# Mutating an antibody Fv against YitW

The target was the bacterial N-6 adenine-specific DNA methylase YitW: MNKKDQIIEEIRKIYDPELPVNIYELGLIYDVTVENDNFAKIKMTLTTPNCPVAESLPKEVKEGAMQVEGIEDVDLELVWDPPWNKDMMSEAAKLELNL

The starting Fv, with its heavy (H:) and light (L:) chains each numbered sequentially, was: VH: QVQLVQSGAEVKKPGASVKVSCKASGYTFTDYTINWMRQAPGQGLEWMGWIHPFYGVRTYADKFQGRVTFTLDTSISTAYMELSRLRSDDTAVYYCARLVTPKYPPDSDKWGQGTLVTVSS VL: DVVMTQSPLSLPVTLGQPASISCRSSQSLLKDNGYTLLHWYLQKPGQSPQLLIYLASNRGWGVPDRFSGSGSGTDFTLKISRVEAEDVGVYYCMQRLGFTHTFGQGTKLEIK

Backbone model:
Amino acid sequence: MNKKDQIIEEIRKIYDPELPVNIYELGLIYDVTVENDNFAKIKMTLTTPNCPVAESLPKEVKEGAMQVEGIEDVDLELVWDPPWNKDMMSEAAKLELNL
Amino acid sequence: QVQLVQSGAEVKKPGASVKVSCKASGYTFTDYTINWMRQAPGQGLEWMGWIHPFYGVRTYADKFQGRVTFTLDTSISTAYMELSRLRSDDTAVYYCARLVTPKYPPDSDKWGQGTLVTVSS
Amino acid sequence: DVVMTQSPLSLPVTLGQPASISCRSSQSLLKDNGYTLLHWYLQKPGQSPQLLIYLASNRGWGVPDRFSGSGSGTDFTLKISRVEAEDVGVYYCMQRLGFTHTFGQGTKLEIK
């Protein structure tokens, strides 16, 4: 399993504050790339800029990515464009949510 | 200050529908699920389902599937619960609530005042 | 669905004495992230329910320290070290493990 996939597996351990669905399956992670085999770049979104987990959830994602052996640093960027929509959820999440 | 204010008591005939409103204030409406519960006279609490305003997703308890519908008007921070084909055993106090989650402060658990729905012929 | 079973259903207690309420779930409430998704509520006469204990053992905001929760997996206990008159009401355990939530039947606490 490459380092990008290992990072995604760590993110799948991080759950939405309200739903019993992890944030990767909900489509909150827009991009994961690994540069130089040791540096991860992650783009993600949240429900709103002022949500109660606006500081803690990105921190969890960064810390989770740092758990991957050989990853030395993580650049995490919160983005609001494109706006999240329900088609960004995985097919498994849509099925569990009866969408 | 977080508040959930529900619509007033209703009296309905069997076979009718009822729509209870739940207006939220004091917080970002789209960040939290709204749960619906009911309590028949002298009985315990019964969970009916939830709706998440941001994700636009709903879950209904099996008992109510096909009879209950949750809707929203986010422009006025209001959730609605509609129960159709009412029976006399649907007589209960209906509650909306914002329930505690692992990642939110415990002071964000908040219940509406309850709405009595009486179903009688 | 996860079934929640409370005992006792009726609990008369002498003022100032301890009280204990049991709650059992039909499956483990321990999530793979370490959280135990079991909460306790008190519904005082004529009021909406209010949170007492969240995640099995944490007191809600403003809840006196005479209330404590314990347990793991499927067996949970709410304890009141010294019952006061204001503790009268119905106590519910509630699980929030997955997409559906379930309340126990309730335990009516009253002063005898």

All structures were computed, and every change in binding is a model's prediction for that variant rather than a measurement.

## Trial 1: H:Y55→S

With H:Y55→S, the complex was predicted to be far more loosely bound. In the parent sequence, the best design so far, this CDR-H2 tyrosine hydrogen-bonded to target D16 and lay against L19, T47 and W84. The variant could not be placed reliably, but serine is probably too short to do either job.

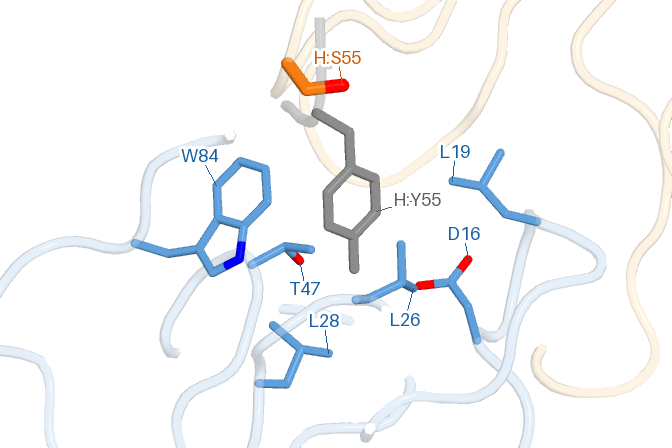
H:Y55→S overlaid on the parent pose near target D16, L19 and W84, with the old side chain gray, the new one orange and target residues blue. In every panel, a dashed line is a polar contact in that particular model; the text follows the consensus of the predictions, so the two can differ.

## Trial 2: L:D32→R

With L:D32→R, the antibody's modelled hold on the target loosened sharply. The CDR-L1 aspartate had hydrogen-bonded to target Y15. No dependable structure emerged for arginine, whose greater length and opposite charge may both have suited this spot poorly.

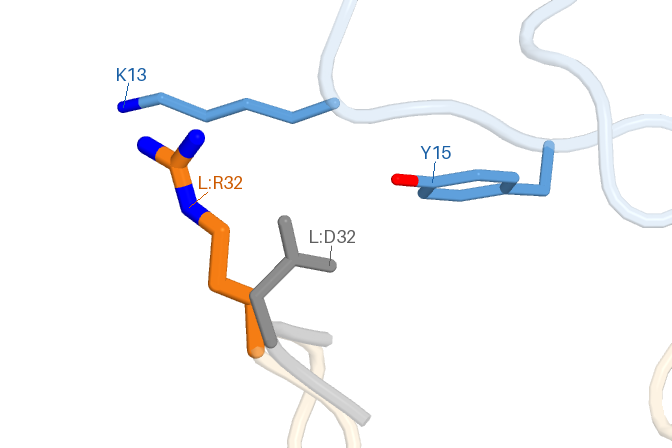
L:D32→R overlaid on the parent pose beside target K13 and Y15.

## Trial 3: H:F54→L

In the H:F54→L variant, predicted binding was weaker than in the parent sequence. This CDR-H2 phenylalanine had rested on target T47 and W84. Leucine's placement was uncertain, but since it is also hydrophobic, the loss suggests that the size and flat face of the ring mattered.

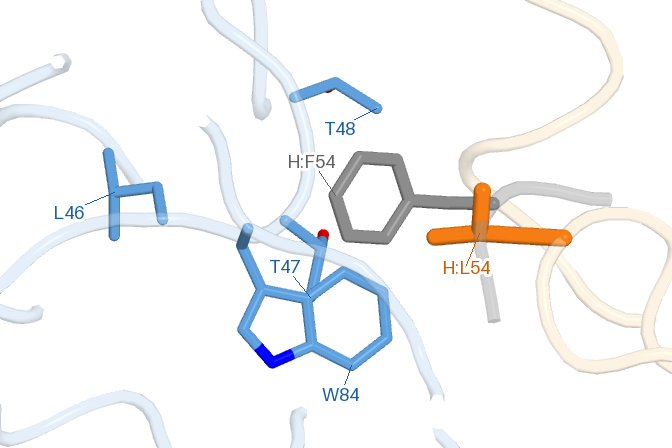
H:F54→L with target L46, T47, T48 and W84.

## Trial 4: H:Y55→F

For the H:Y55→F variant, the computed affinity declined steeply. Phenylalanine keeps the ring that met target L19, T47 and W84 and lacks only the hydroxyl. Although no trustworthy pose was available, so large a cost for so small a change points to the hydrogen bond with target D16.

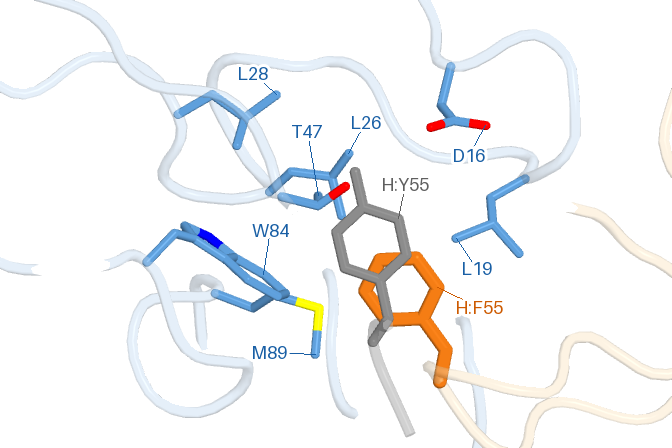
H:Y55→F among target D16, L19, L26, W84 and M89.

## Trial 5: L:F99→W

Relative to the parent sequence, L:F99→W was predicted to disfavor complex formation. The CDR-L3 phenylalanine had nestled against target P20, E96 and L97. Tryptophan's contacts remained unresolved, but its larger ring system may have fitted that patch less well.

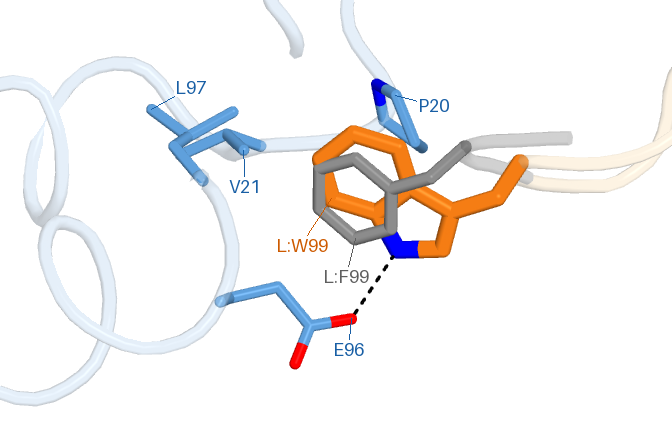
L:F99→W with target P20, V21, E96 and L97.

## Trial 6: H:F54→Y and H:V57→I

With H:F54→Y and H:V57→I, the modelled complex seemed more loosely bound. In CDR-H2, H:F54 had touched target T47 and W84, while H:V57 met target L97 and L99. Both mutations add a little bulk, which a snug surface might not accept. The variant's geometry was uncertain, and neither mutation was tested alone.

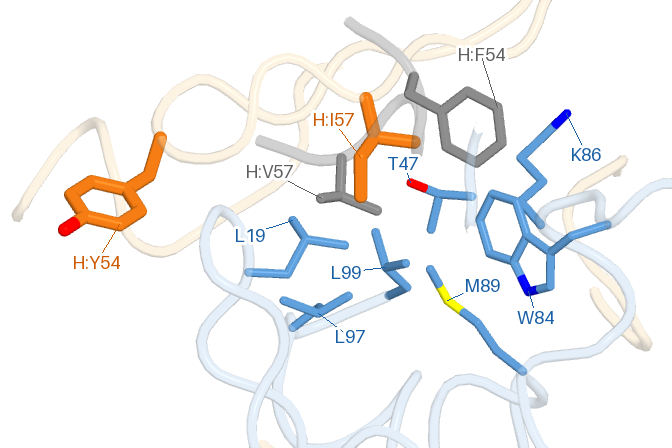
H:F54→Y and H:V57→I near target T47, W84, L97 and L99.

## Trial 7: H:G56→D

With H:G56→D, the predicted hold on the target tightened greatly. Glycine at this CDR-H2 position had only grazed target K86. Aspartate lay against that lysine and formed both a salt bridge and a backbone hydrogen bond with it. Elsewhere, H:D31 gained contact with target T48, and L:D32 lost its hydrogen bond to target Y15. Pairing a nearby positive charge with an acid probably drove the gain, and this variant became the parent sequence.

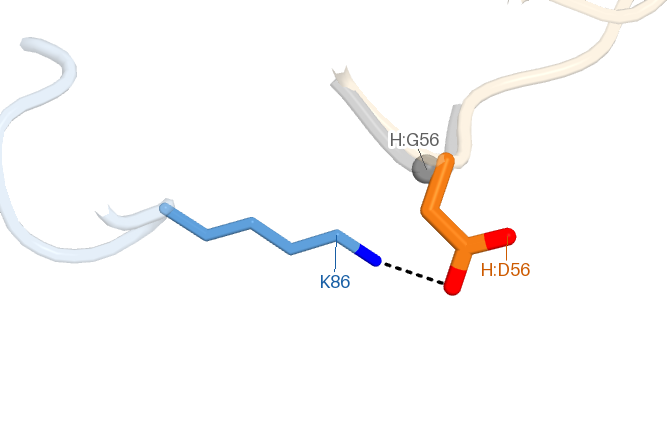
H:G56→D beside target K86.

## Trial 8: H:D56→I

In the H:D56→I variant, the computed association was weaker than in the parent sequence. Isoleucine merely brushed target K86 and L99, giving up the salt bridge and backbone hydrogen bond. H:D31 also lost its hydrogen bonds to target T47 and T48, although L:D32 regained its bond to target Y15. The result suggests that H:D56 helped through its charge more than by filling space.

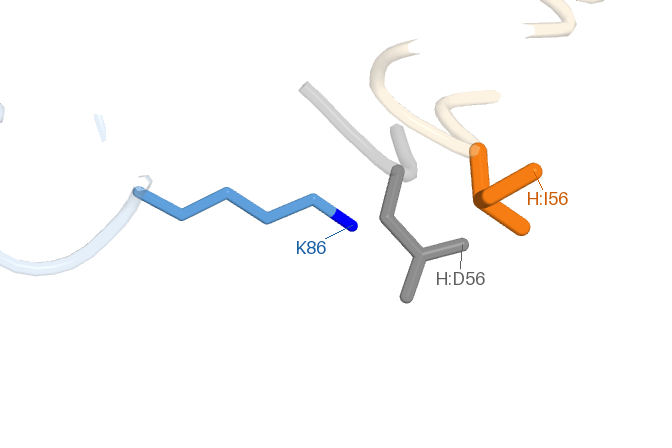
H:D56→I beside target K86.

## Trial 9: H:Y55→M

For the H:Y55→M variant, the expected affinity fell a long way. In the parent sequence, the tyrosine bonded to target D16 while sitting among L19, L26, T47, W84 and M89. The methionine variant had no reliable pose. Its flexible side chain could suit such hydrophobic neighbors, but like serine and phenylalanine, it probably could not supply the bond to D16.

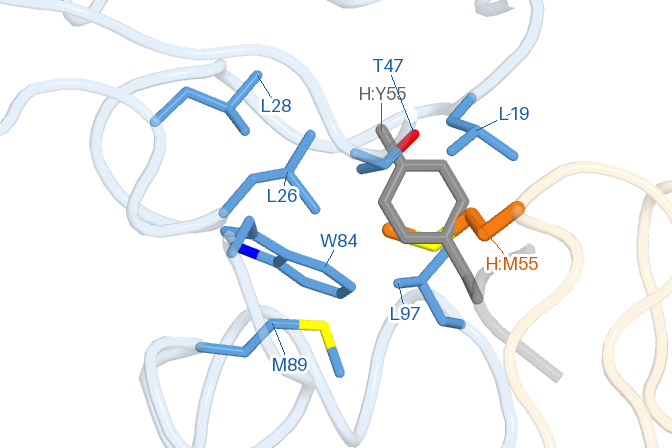
H:Y55→M among target L19, L26, T47, W84 and M89.

## Trial 10: H:T101→Y and L:F99→N

Relative to the parent sequence, H:T101→Y with L:F99→N strongly disfavored complex formation in the model. In CDR-H3, tyrosine touched target P17 where threonine had touched E18. Nearby, H:K103 lost its hydrogen bond to the target Y15 backbone, and H:Y104 lost contact with target E18 and P52. On the light chain, asparagine retained target L97 but gave up P20, V21 and E96. A disturbed CDR-H3, a poorly covered hydrophobic patch or both could explain the loss.

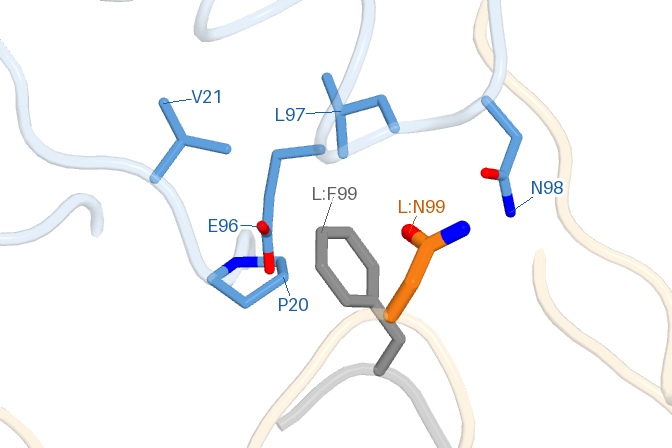
L:F99→N with target P20, V21, E96, L97 and N98.

## Trial 11: H:T101→A

With H:T101→A, the complex was predicted to be more tightly bound. Alanine rested on target P17 instead of E18. H:Y104 gained a hydrogen bond to target E18, and H:T28 gained one to target N50, while the losses included the bond from H:K103 to the target Y15 backbone. These mixed changes offer no single explanation, though a smaller side chain may have let CDR-H3 settle more comfortably. The mutation was carried forward.

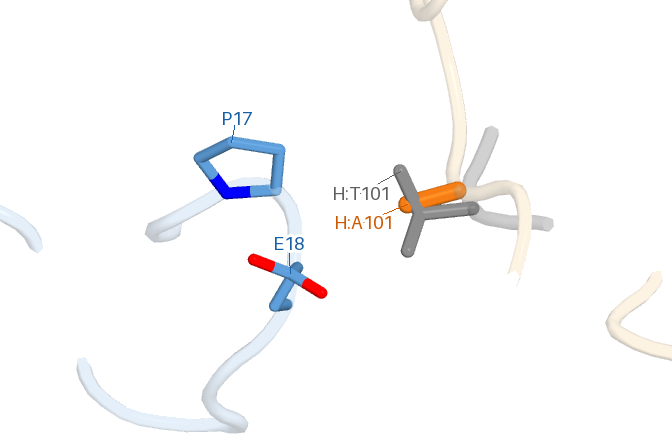
H:T101→A next to target P17 and E18.

## Trial 12: H:A101→H

With H:A101→H, the computed grip on the target became much looser. Alanine had met target P17 with only a methyl group for a side chain. The histidine variant could not be positioned with confidence, but crowding by its ring would fit the earlier preference for alanine over threonine.

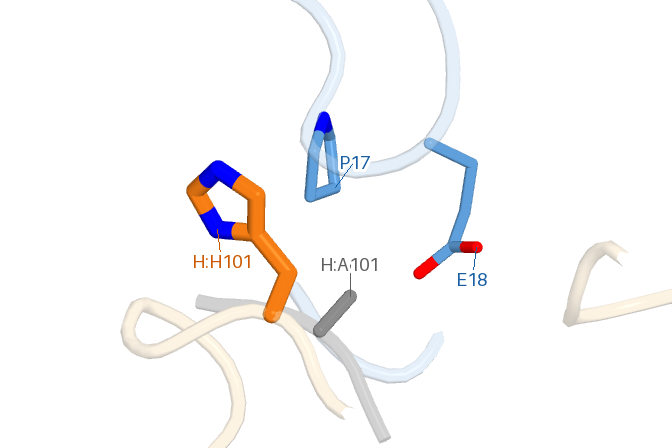
H:A101→H next to target P17 and E18.

## Trial 13: H:Y32→R and H:A101→N

In the variant carrying H:Y32→R and H:A101→N, predicted binding was far weaker than in the parent sequence. In CDR-H1, arginine traded the tyrosine's contact with target P52 for a salt bridge to E18. Asparagine hydrogen-bonded to target E18 and the P17 backbone, replacing alanine's simple packing. Meanwhile, H:T28 lost its contacts with target T48 and N50, and H:D31 lost its bond to target T47. Polar groups must shed water to pair up, so the new bonds may not have repaid that cost and the CDR-H1 losses. The trial could not separate the two mutations.

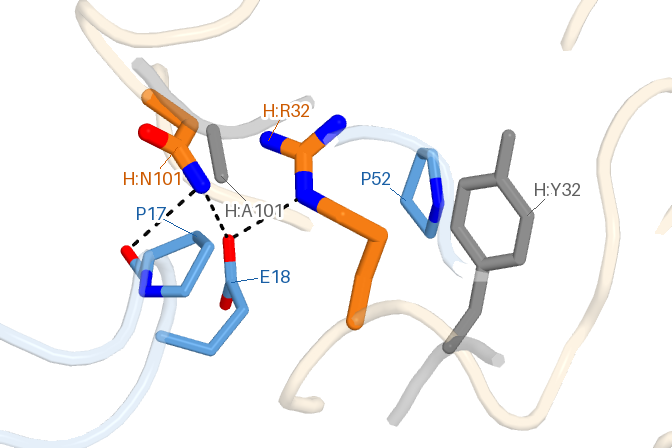
H:Y32→R and H:A101→N with target P17, E18 and P52.

## Trial 14: L:K31→R and L:N33→D

For the variant with L:K31→R and L:N33→D, the predicted affinity improved. Neither CDR-L1 position had touched the target consistently in the parent sequence, and now both lay against target Y15. H:K103 also recovered its bond to that residue's backbone, while H:A101 shifted from target P17 to E18 and H:Y104 lost its bond to E18. Enclosing the target tyrosine more fully probably helped, though the credit belongs to the pair. Both mutations joined the parent sequence.

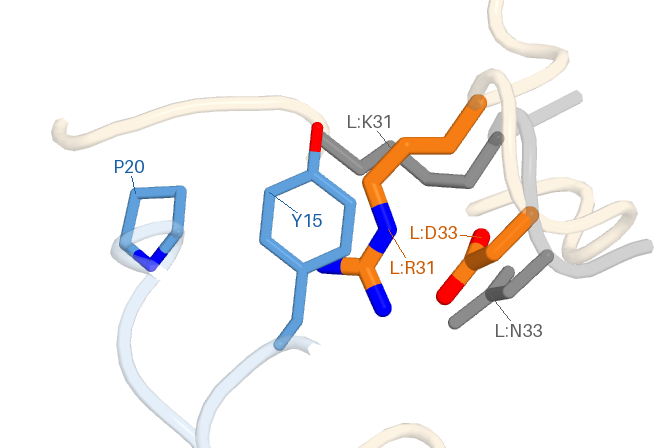
L:K31→R and L:N33→D near target Y15 and P20.

## Trial 15: H:K103→Y and L:F99→K

Compared with the parent sequence, H:K103→Y with L:F99→K was expected to make complex formation less favorable. The CDR-H3 tyrosine lay along target V53, S56, L57 and E60, but lacked the lysine's salt bridge to E60 and its bond to the Y15 backbone. L:K99 still touched target P20 and bonded to the E96 backbone, but no longer covered V21 or L97. Either the lost charge pair or the lost hydrophobic contact could have been responsible.

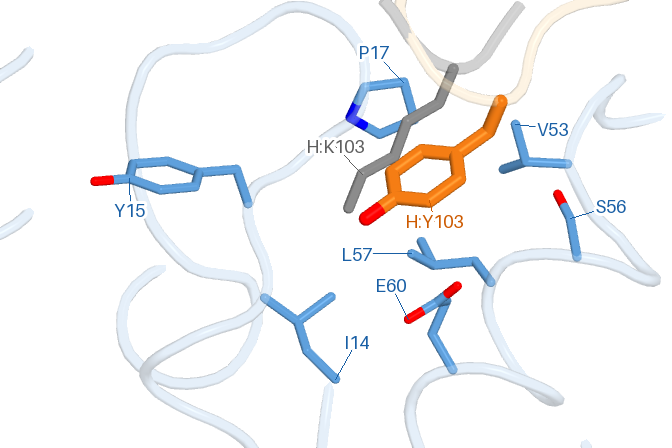
H:K103→Y among target Y15, P17, V53, S56, L57 and E60.

## Trial 16: L:G98→L

With L:G98→L, the modelled complex seemed about as tightly bound as before. Glycine and leucine alike only skimmed target P20 from this CDR-L3 position, so the added hydrophobic surface apparently found no partner. The parent sequence kept its glycine.

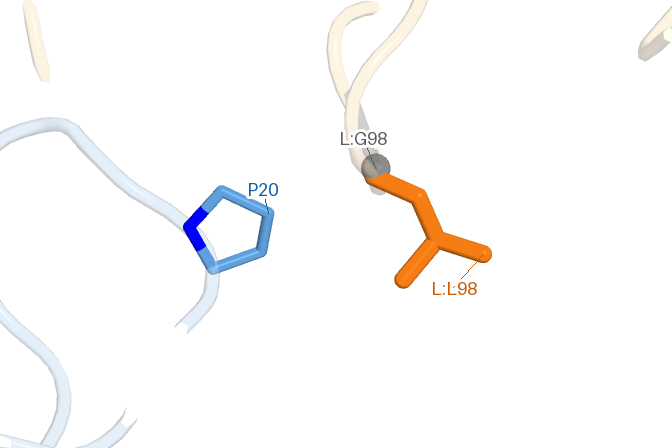
L:G98→L beside target P20.

## Trial 17: L:R31→K and L:D33→L

With L:R31→K and L:D33→L, the predicted hold on the target slackened greatly. Both positions lost their steady contact with target Y15. Farther away, H:Y55 lost its hydrogen bond to target D16, and H:D31 lost one to the target T48 backbone. Lysine had been present in earlier parent sequences, which hints that leucine added to the damage, although it was never tested alone. Neither mutation was kept.

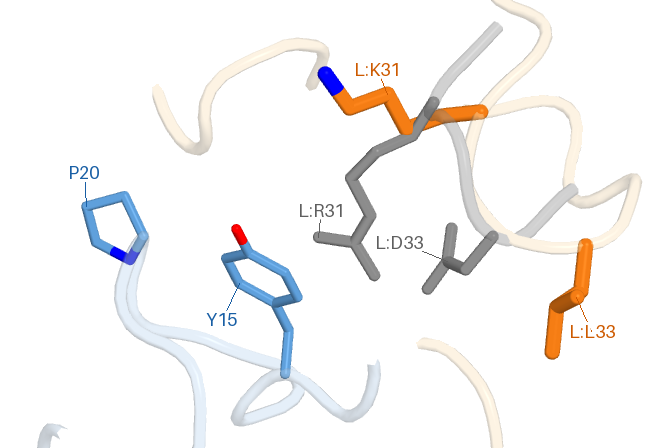
L:R31→K and L:D33→L near target Y15 and P20.

## The final sequence

The best design came from trial 14 and carried H:G56→D, H:T101→A, L:K31→R and L:N33→D. Its predicted binding was far better than that of the starting Fv.

Its sequence was: VH: QVQLVQSGAEVKKPGASVKVSCKASGYTFTDYTINWMRQAPGQGLEWMGWIHPFYDVRTYADKFQGRVTFTLDTSISTAYMELSRLRSDDTAVYYCARLVAPKYPPDSDKWGQGTLVTVSS VL: DVVMTQSPLSLPVTLGQPASISCRSSQSLLRDDGYTLLHWYLQKPGQSPQLLIYLASNRGWGVPDRFSGSGSGTDFTLKISRVEAEDVGVYYCMQRLGFTHTFGQGTKLEIK

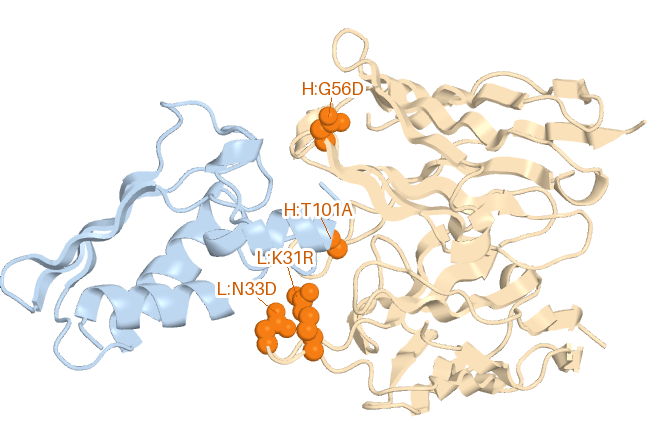
The whole final complex, with the target pale blue, the binder pale orange and the side chains that differ from the start as orange spheres.

## What YitW wants from a binder

The predictions favored a binder that surrounded the target loop from Y15 to V21. The clearest requirement was H:Y55, with its ring among hydrophobic residues such as target L19 and W84 and its hydrogen bond to D16. Phenylalanine was preferred at H:F54, against target T47 and W84, and at L:F99, against target P20, V21 and L97.

Charged side chains fared well where they had suitable partners. H:D56 paired with target K86, and L:R31, L:D32 and L:D33 gathered around target Y15. H:K103 paired with target E60, although its contribution was never isolated. H:T33 and L:R96 bonded to target E18, and H:D31 to target T47, T48 and C51, but these positions were not varied.

The predictions also favored a small residue at H:A101, beside target P17 and E18. They argued against adding bulk there, swapping the key aromatics even for close relatives, or placing arginine at L:D32. They gave no support to seeking new polar bonds at the expense of established contacts.